Scientist: The target is a CAP domain-containing protein.

Target sequence: MVCPVIPQRRFRVLAAMLAIMPGCLAQTNLAPRAAVPRDTAMPESPGDTLTGLIEAHNRERARRGLPALSVDPRLEAAASRHAADMASRRKMSHRGSDRSSPFQRMQAEGYQYRRAAENVAAGAFTLETLMNSWMNSPGHRRNILGPYTQAGASFATGEGGTSYWCVTFGEPVRP

Starting binder: MKIKLPKGTKIKERSSSMWLEGGKNKVRTIFVLVDANGKETYLEYEYDYDPDDDYDDFDFEYD

Predicted starting complex, target first:
Amino acid sequence: MVCPVIPQRRFRVLAAMLAIMPGCLAQTNLAPRAAVPRDTAMPESPGDTLTGLIEAHNRERARRGLPALSVDPRLEAAASRHAADMASRRKMSHRGSDRSSPFQRMQAEGYQYRRAAENVAAGAFTLETLMNSWMNSPGHRRNILGPYTQAGASFATGEGGTSYWCVTFGEPVRP
Amino acid sequence: MKIKLPKGTKIKERSSSMWLEGGKNKVRTIFVLVDANGKETYLEYEYDYDPDDDYDDFDFEYD
Repeated sequence: MVCPVIPQRRFRVLAAMLAIMPGCLAQTNLAPRAAVPRDTAMPESPGDTLTGLIEAHNRERARRGLPALSVDPRLEAAASRHAADMASRRKMSHRGSDRSSPFQRMQAEGYQYRRAAENVAAGAFTLETLMNSWMNSPGHRRNILGPYTQAGASFATGEGGTSYWCVTFGEPVRP
Repeated sequence: MKIKLPKGTKIKERSSSMWLEGGKNKVRTIFVLVDANGKETYLEYEYDYDPDDDYDDFDFEYD
């Protein structure tokens, strides 16, 4: 029996960064008048949550002069399938239960990309806490602010109340 | 990969991002741990995604 040759992998174990949630939120420079921020604390339905999540992405992008992401139904289908898959297995991973990568899942939905990326998460997130966590994470933030023009989002909740989130990002191929 | 957690530590949140860089699929995975005193600690791993390798899975053990 021949031992398989394992490809080289580089693991970087970063020093634990103690991130105290500084609850300093009293950043009320001016009382909102005409532009009232949308209330995202209590989503009424999964569709409202996903709409709010894409809007939160686009707020971060707009602050940096980046074009807004538009929802693409193929990216949304890929995200939906993967979120459900993670929830059914109670396992957060970019690898699907069929061993698919995010890029293979997007291609399976008919999405032809020039560039693509994926963010996933598992936990007891609200929309606000998820976006906060991702924007404070260099890899997740890089994807949110990346050179993409389209996105899809979904989440699924497991029996234990843990939610599994997936956002797919794409720049489509041009003719 | 197996990771040993101190007794009383919980995994509060998990997240991961994947992107293409230099012809490679890059992954960054973060775990938020909460100890028995309620203090949060972050574990971060950055690696290349390999579709033929099972090292992308993380298993946790408690003492």

All structures and binding outcomes here are computational estimates, not measurements.

What does the binder mutation D53E do?

Colleague: Loop residue Asp53 forms a salt bridge with target Arg9 and a backbone hydrogen bond with target Arg95. Predicted binding is unchanged with glutamate, so the starting design remains the parent. Glu53 keeps only the hydrogen bond, suggesting that the salt bridge contributes little.

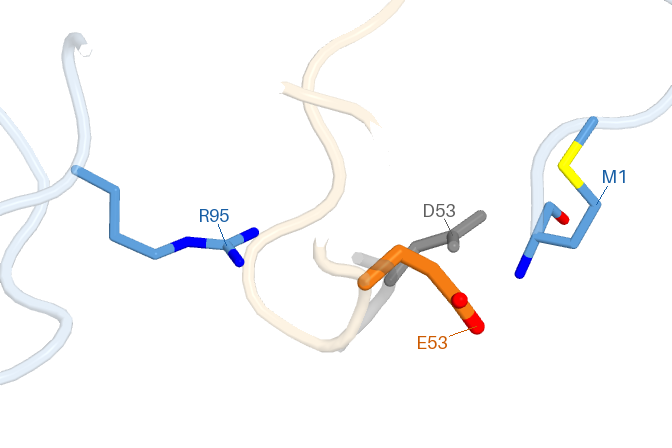
D53E near target Met1 and Arg95, with the old binder overlaid on the new pose, the old side chain gray, the new one orange and target residues blue. Dashes in these pictures mark polar contacts in a single prediction; the text follows the consensus of the predictions, so the two can differ.

Scientist: What if D53E comes with R14V and E46D?

Colleague: Arg14, in the binder's second strand, touches target Met92 and pairs backbones with target Ala122. Glu46, in its fourth strand, forms a salt bridge with target Arg12. This variant is predicted to bind more weakly. Val14 preserves both contacts, but Asp46 has no stable partner and Glu53 only grazes the target. The lost polar contacts may add up, though no single mutation can be blamed.

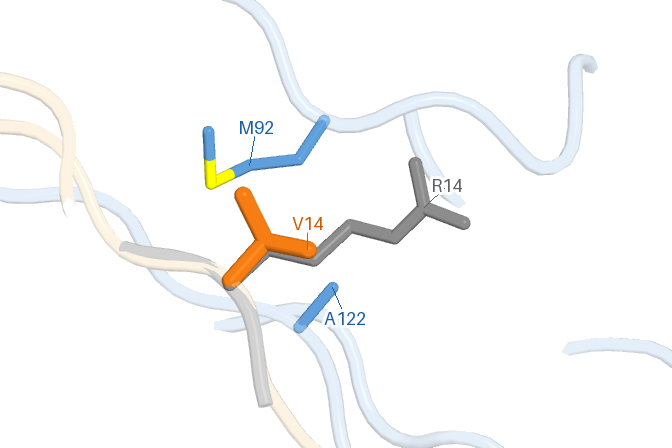
R14V beside target Met92 and Ala122.

Scientist: And L20F, V27A and E46K together?

Colleague: Besides Glu46, these replace second-strand Leu20 and third-strand Val27, which brush target Ala116 and His94, respectively. Predicted binding is reduced. The binder shifts, Phe20 stays marginal, Ala27 loses contact and Lys46 gives up the salt bridge. A positive charge near target Arg12 could be unfavorable, but that effect is not isolated.

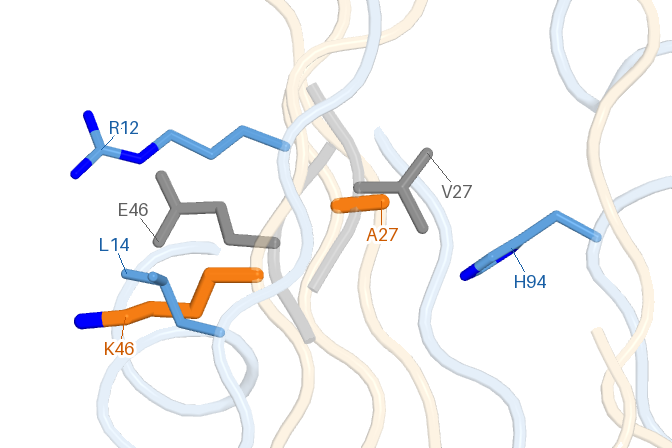
E46K and V27A with target Arg12, Leu14 and His94.

Scientist: How does Y45T fare?

Colleague: Tyr45, in the fourth strand, rests against target Val13. The mutation is predicted to be deleterious. Thr45 meets target Phe11 instead, binder Tyr47 loses that partner, and binder Arg28 ends up near the like-charged target Arg12. The large ring may help keep this stretch of target aligned along the binder.

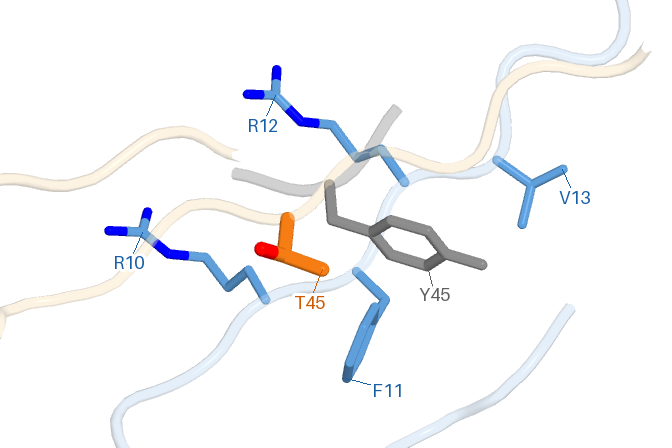
Y45T alongside target Arg10, Phe11, Arg12 and Val13.

Scientist: What about S15D, N25G and Y55R?

Colleague: Second-strand Ser15 lies against target Ala121 and His140, third-strand Asn25 contacts target Phe103, and loop residue Tyr55 skims target Phe11. The combination is less likely to bind, by the model. Asp15 hydrogen-bonds to target Ser133, Gly25 loses its contact and Arg55 makes only glancing ones as the binder moves. Placing a charge in the close quarters of position 15 may be part of the cost.

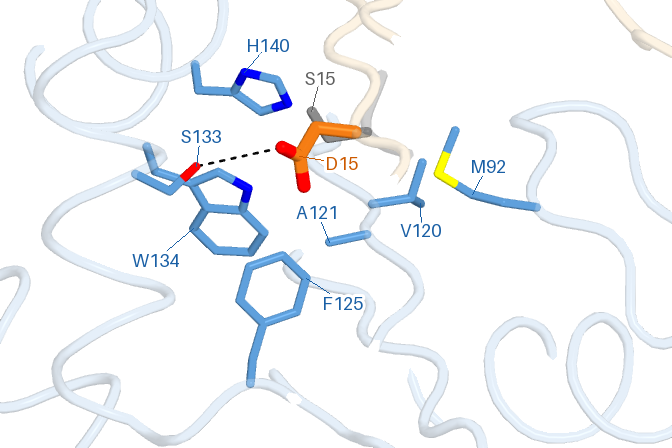
S15D among target residues including Ala121, Ser133 and His140.

Scientist: What happens with M18R, W19R and E44M?

Colleague: In the second strand, Met18 nestles against target His94, Pro102 and Phe103, while Trp19 leans on target Arg142. Fourth-strand Glu44 touches target Leu14. The variant is predicted to bind worse. Arg18 keeps the same partners but brings charge to a largely nonpolar patch, Arg19 sits beside the positive target Arg142, and Met44 has no lasting contact. Any of these could contribute.

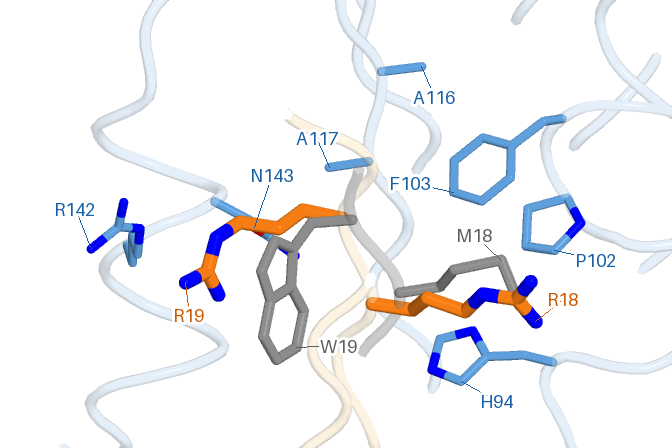
M18R and W19R with target residues including His94, Pro102, Phe103 and Arg142.

Scientist: And R14Q by itself?

Colleague: Arg14 has its contact with target Met92 and its backbone pairing with target Ala122. With glutamine the binder is predicted to bind more tightly, and this becomes the parent. Gln14 makes the same contacts, so they do not explain the gain. Removing a positive charge may suit this arginine-rich target.

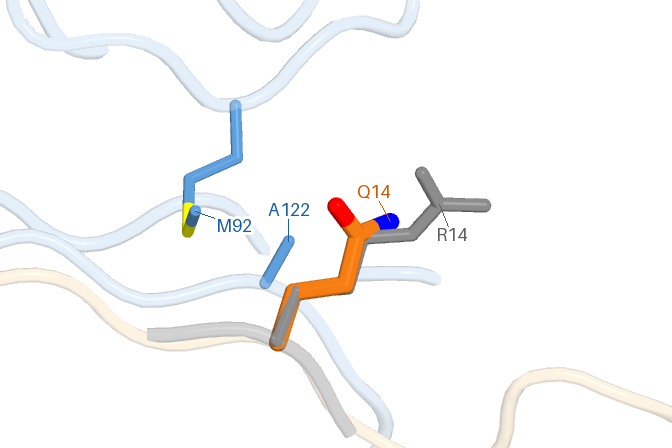
R14Q next to target Met92 and Ala122.

Scientist: What does Y47W do on that background?

Colleague: Fourth-strand Tyr47 lies against target Phe11. Predicted binding is improved, and the parent now carries R14Q and Y47W. Trp47 keeps that partner, while binder Met1 gains a contact with target Pro7 and binder Pro51 loses a hydrogen bond to target Arg99. The broader ring plausibly covers the phenylalanine better.

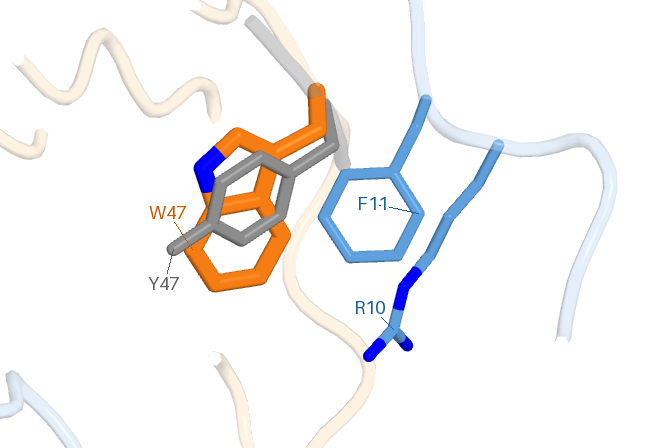
Y47W with target Arg10 and Phe11.

Scientist: How about S15I?

Colleague: In this parent, Ser15 touches target Ala121. Isoleucine is predicted to be deleterious. It additionally reaches target Ser133, Trp134 and His140, but binder Ser17 loses its contact with target Gly139 and its hydrogen bond to the target His140 backbone. That bond also disappears in the S15D variant, so a larger side chain here may disturb how the strand sits.

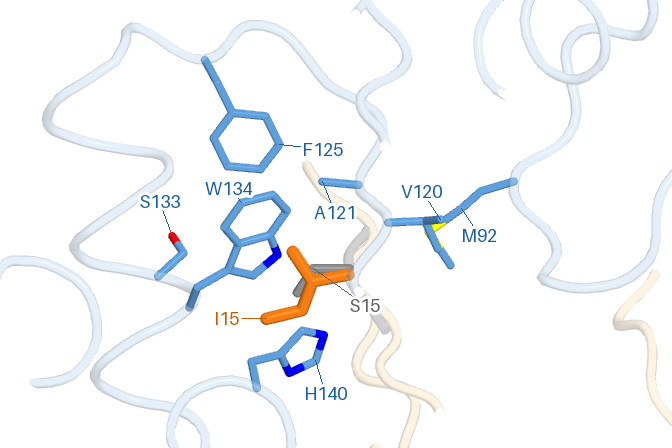
S15I among target residues including Ala121, Ser133, Trp134 and His140.

Scientist: What comes of K2Q, S16E and W19E?

Colleague: First-strand Lys2 grazes target Val5, and Trp19 contacts target Arg142. Ser16, in the second strand, touches target Met92 and hydrogen-bonds with target His94, Val120 and His140. This variant is predicted to bind far more weakly. The binder shifts and Gln2 loses contact, although Glu19 gains a salt bridge with target Arg142. Glu16 retains backbone bonds but lacks serine's side-chain bond to target His94. Crowding there and losing the tryptophan ring are both plausible causes.

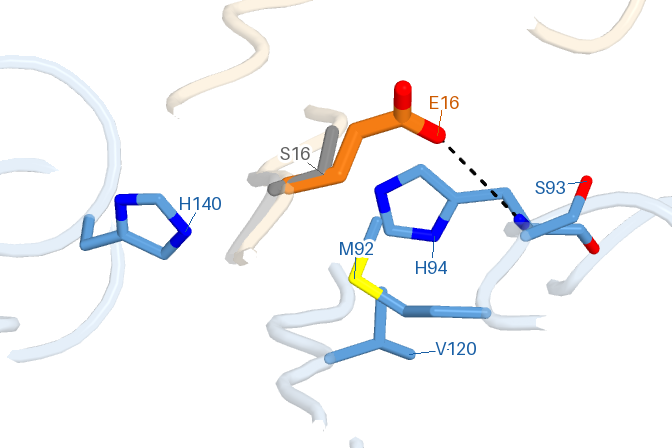
S16E with target Met92, Ser93, His94, Val120 and His140.

Scientist: And V27K alone?

Colleague: Val27 has only a light contact with target His94. Predicted binding is greatly reduced. Lys27 presses against that histidine, the binder repositions, and its Tyr49 leaves target Arg95 and Ser101. A long, charged side chain probably fits poorly at a histidine already flanked by binder Ser16 and Met18.

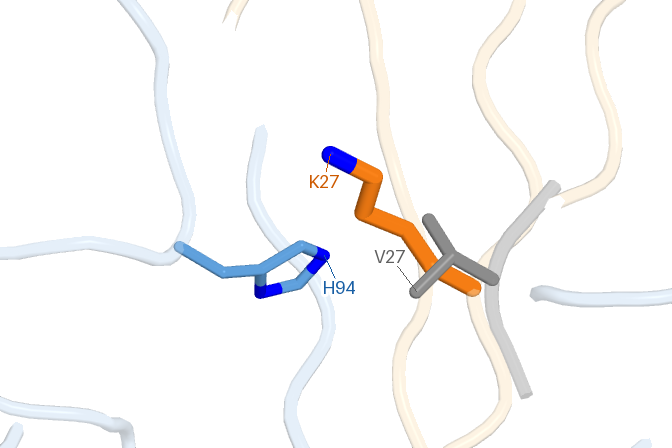
V27K beside target His94.

Scientist: What does reversing a charge with D54R do?

Colleague: Loop residue Asp54 forms a salt bridge with target Arg99. The mutation is predicted to be neutral and is not carried forward. Arg54 only skims that arginine. As at position 53, a loop salt bridge seems dispensable, perhaps because water competes for the charges.

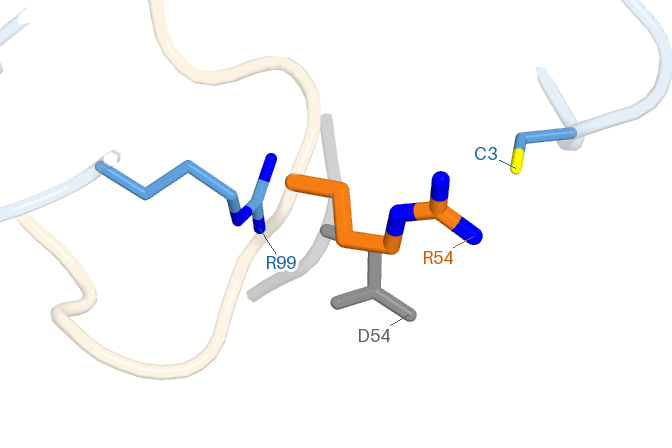
D54R with target Cys3 and Arg99.

Scientist: What about L20Y, L33Q and Y55R?

Colleague: In this parent, Leu20 contacts target Phe103, third-strand Leu33 contacts target Val2, and Tyr55 brushes target Gln8. The model makes this variant less likely to bind. In an altered pose, Tyr20 and Arg55 make only faint contacts and Gln33 has no stable one. Losing the hydrophobic contacts of both leucines may be responsible, though the mutations are not separated.

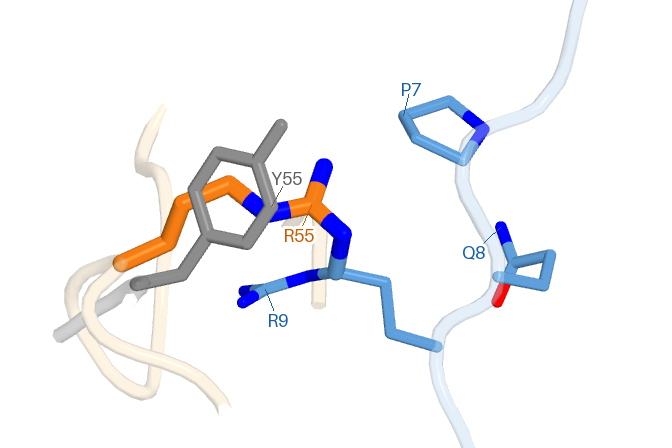
Y55R with target Pro7, Gln8 and Arg9.

Scientist: How does E46D behave on its own?

Colleague: Glu46 now lies against target Leu14. Predicted binding is essentially unchanged, so the parent stays. The shorter Asp46 just reaches target Arg10, Phe11 and Arg12, suggesting that glutamate's contact is worth little in this background.

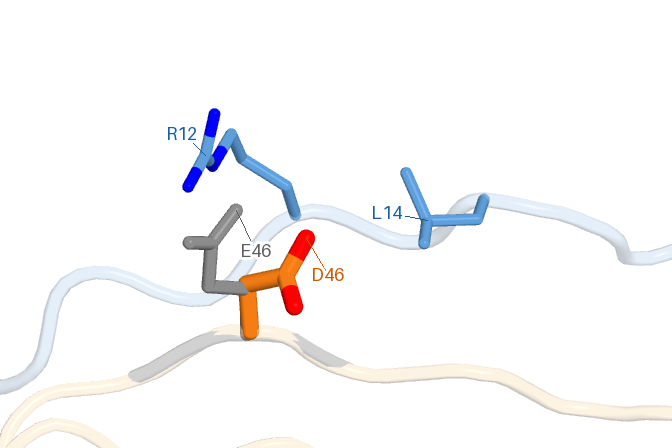
E46D near target Arg12 and Leu14.

Scientist: And R28V, E46S and D48E together?

Colleague: Third-strand Arg28 rests on target Pro138 and Gly139, Glu46 touches target Leu14, and fourth-strand Asp48 grazes target Arg10. The combination is predicted to be beneficial and becomes the parent. Val28 keeps the contact with target Gly139, Ser46 pairs backbones with target Arg12, and Glu48 remains peripheral. The binder settles differently, with new hydrogen bonds from Ser15 to target His140 and from Ser16 to target His94. Removing another arginine or allowing closer backbone pairing may help, but no single mutation can take the credit.

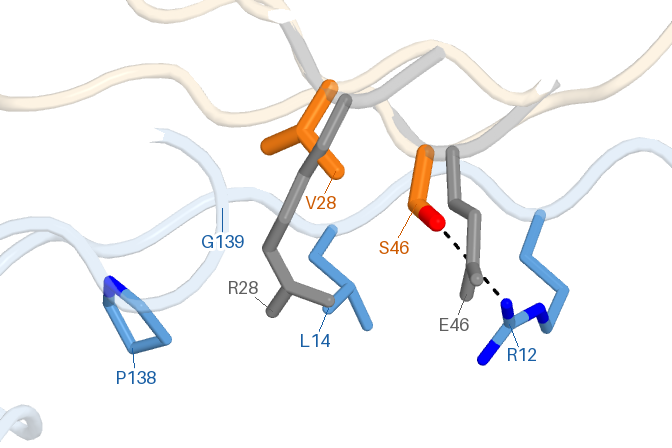
E46S and R28V with target Arg12, Leu14, Pro138 and Gly139.

Scientist: From there, what do I3V, T41R and S46L do?

Colleague: First-strand Ile3 and fourth-strand Thr41 have no consistent target partner, whereas Ser46 has its backbone bond with target Arg12. The variant is predicted to bind worse. Val3 and Arg41 remain uninvolved, and Leu46 loses that bond as the binder moves. Leucine's bulk may hinder the pairing, although the other mutations could act through folding or charge.

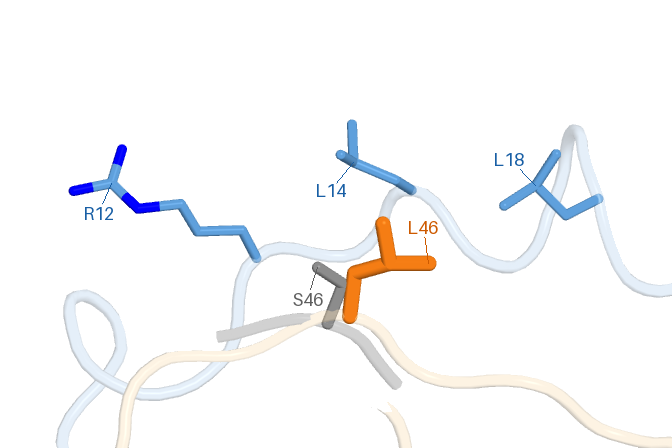
S46L near target Arg12, Leu14 and Leu18.

Scientist: What is the effect of Y55L?

Colleague: Tyr55 now sits against target His94 and Arg95, with a backbone hydrogen bond to the latter. Predicted binding is reduced. Leu55 keeps these contacts and adds target Ser101, so its own partners do not explain the drop. The binder does shift, breaking the bond between its Ser15 and target His140, which hints that the ring helps set the orientation.

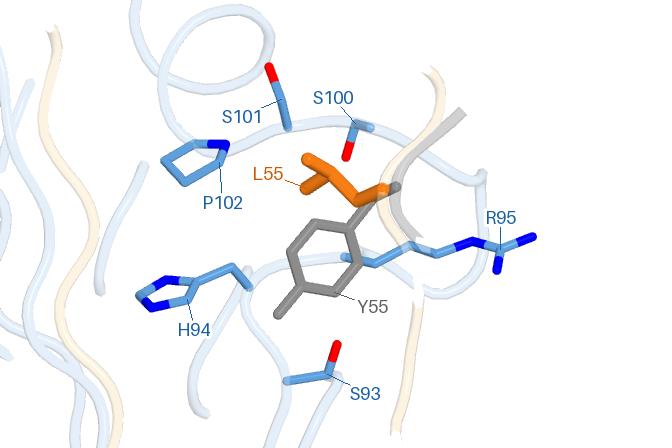
Y55L among target residues including His94, Arg95 and Ser101.

Scientist: And L20M?

Colleague: Leu20 now contacts target Phe103 and Tyr113 and pairs backbones with target Ala116. Methionine is predicted to be neutral, so leucine stays. Met20 loses the backbone bond in a shifted pose but keeps both aromatic partners, suggesting that either flexible nonpolar side chain serves this patch.

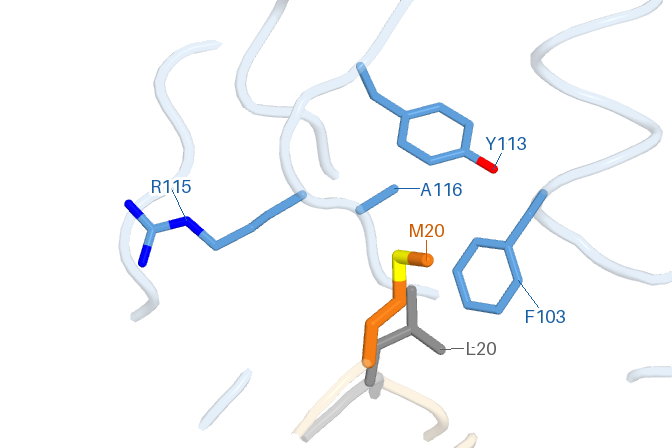
L20M with target Phe103, Tyr113, Arg115 and Ala116.

Scientist: Which design is best overall?

Colleague: The one carrying R14Q, R28V, E46S, Y47W and D48E. It is predicted to bind far better than the starting design, and its interface is modelled with confidence.

Final binder: MKIKLPKGTKIKEQSSSMWLEGGKNKVVTIFVLVDANGKETYLEYSWEYDPDDDYDDFDFEYD

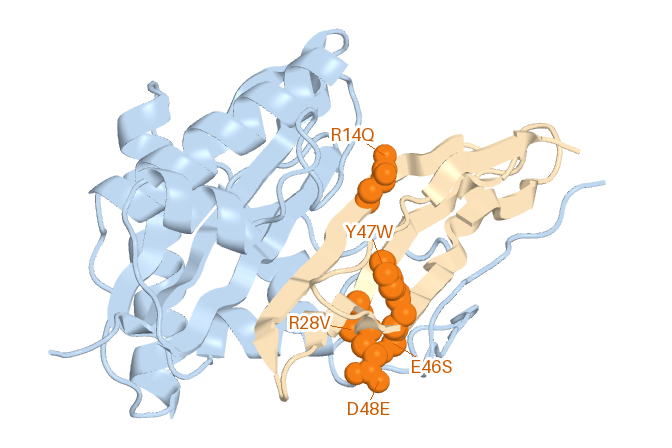
The whole final complex, with the target pale blue, the binder pale orange and side chains that differ from the start as orange spheres.

Scientist: So what does this target want from a binder?

Colleague: The predictions favor a second strand that pairs backbones with target Ala116, Glu118, Val120 and Ala122. Along it, they favor neutral Gln14 over arginine, small serines at 15 and 16 by target His140 and His94, and nonpolar Met18 and leucine or methionine at 20 against target Phe103. Binder Trp19 covers target Arg142, although the evidence for positions 16, 18 and 19 comes only from combined mutations.

Elsewhere on the binder, the predictions favor aromatic rings: Tyr45 on target Val13, Trp47 on target Phe11, and Tyr55 by target His94 and Arg95. Binder Val28, Ser46 and Glu48 are favored as a set. They disfavor a larger side chain at 15, lysine at 27 and, less certainly, new charges in the middle of the second strand. Loop salt bridges at 53 and 54 appear to matter little, and extra contacts do not reliably improve predicted binding when they unsettle the strand.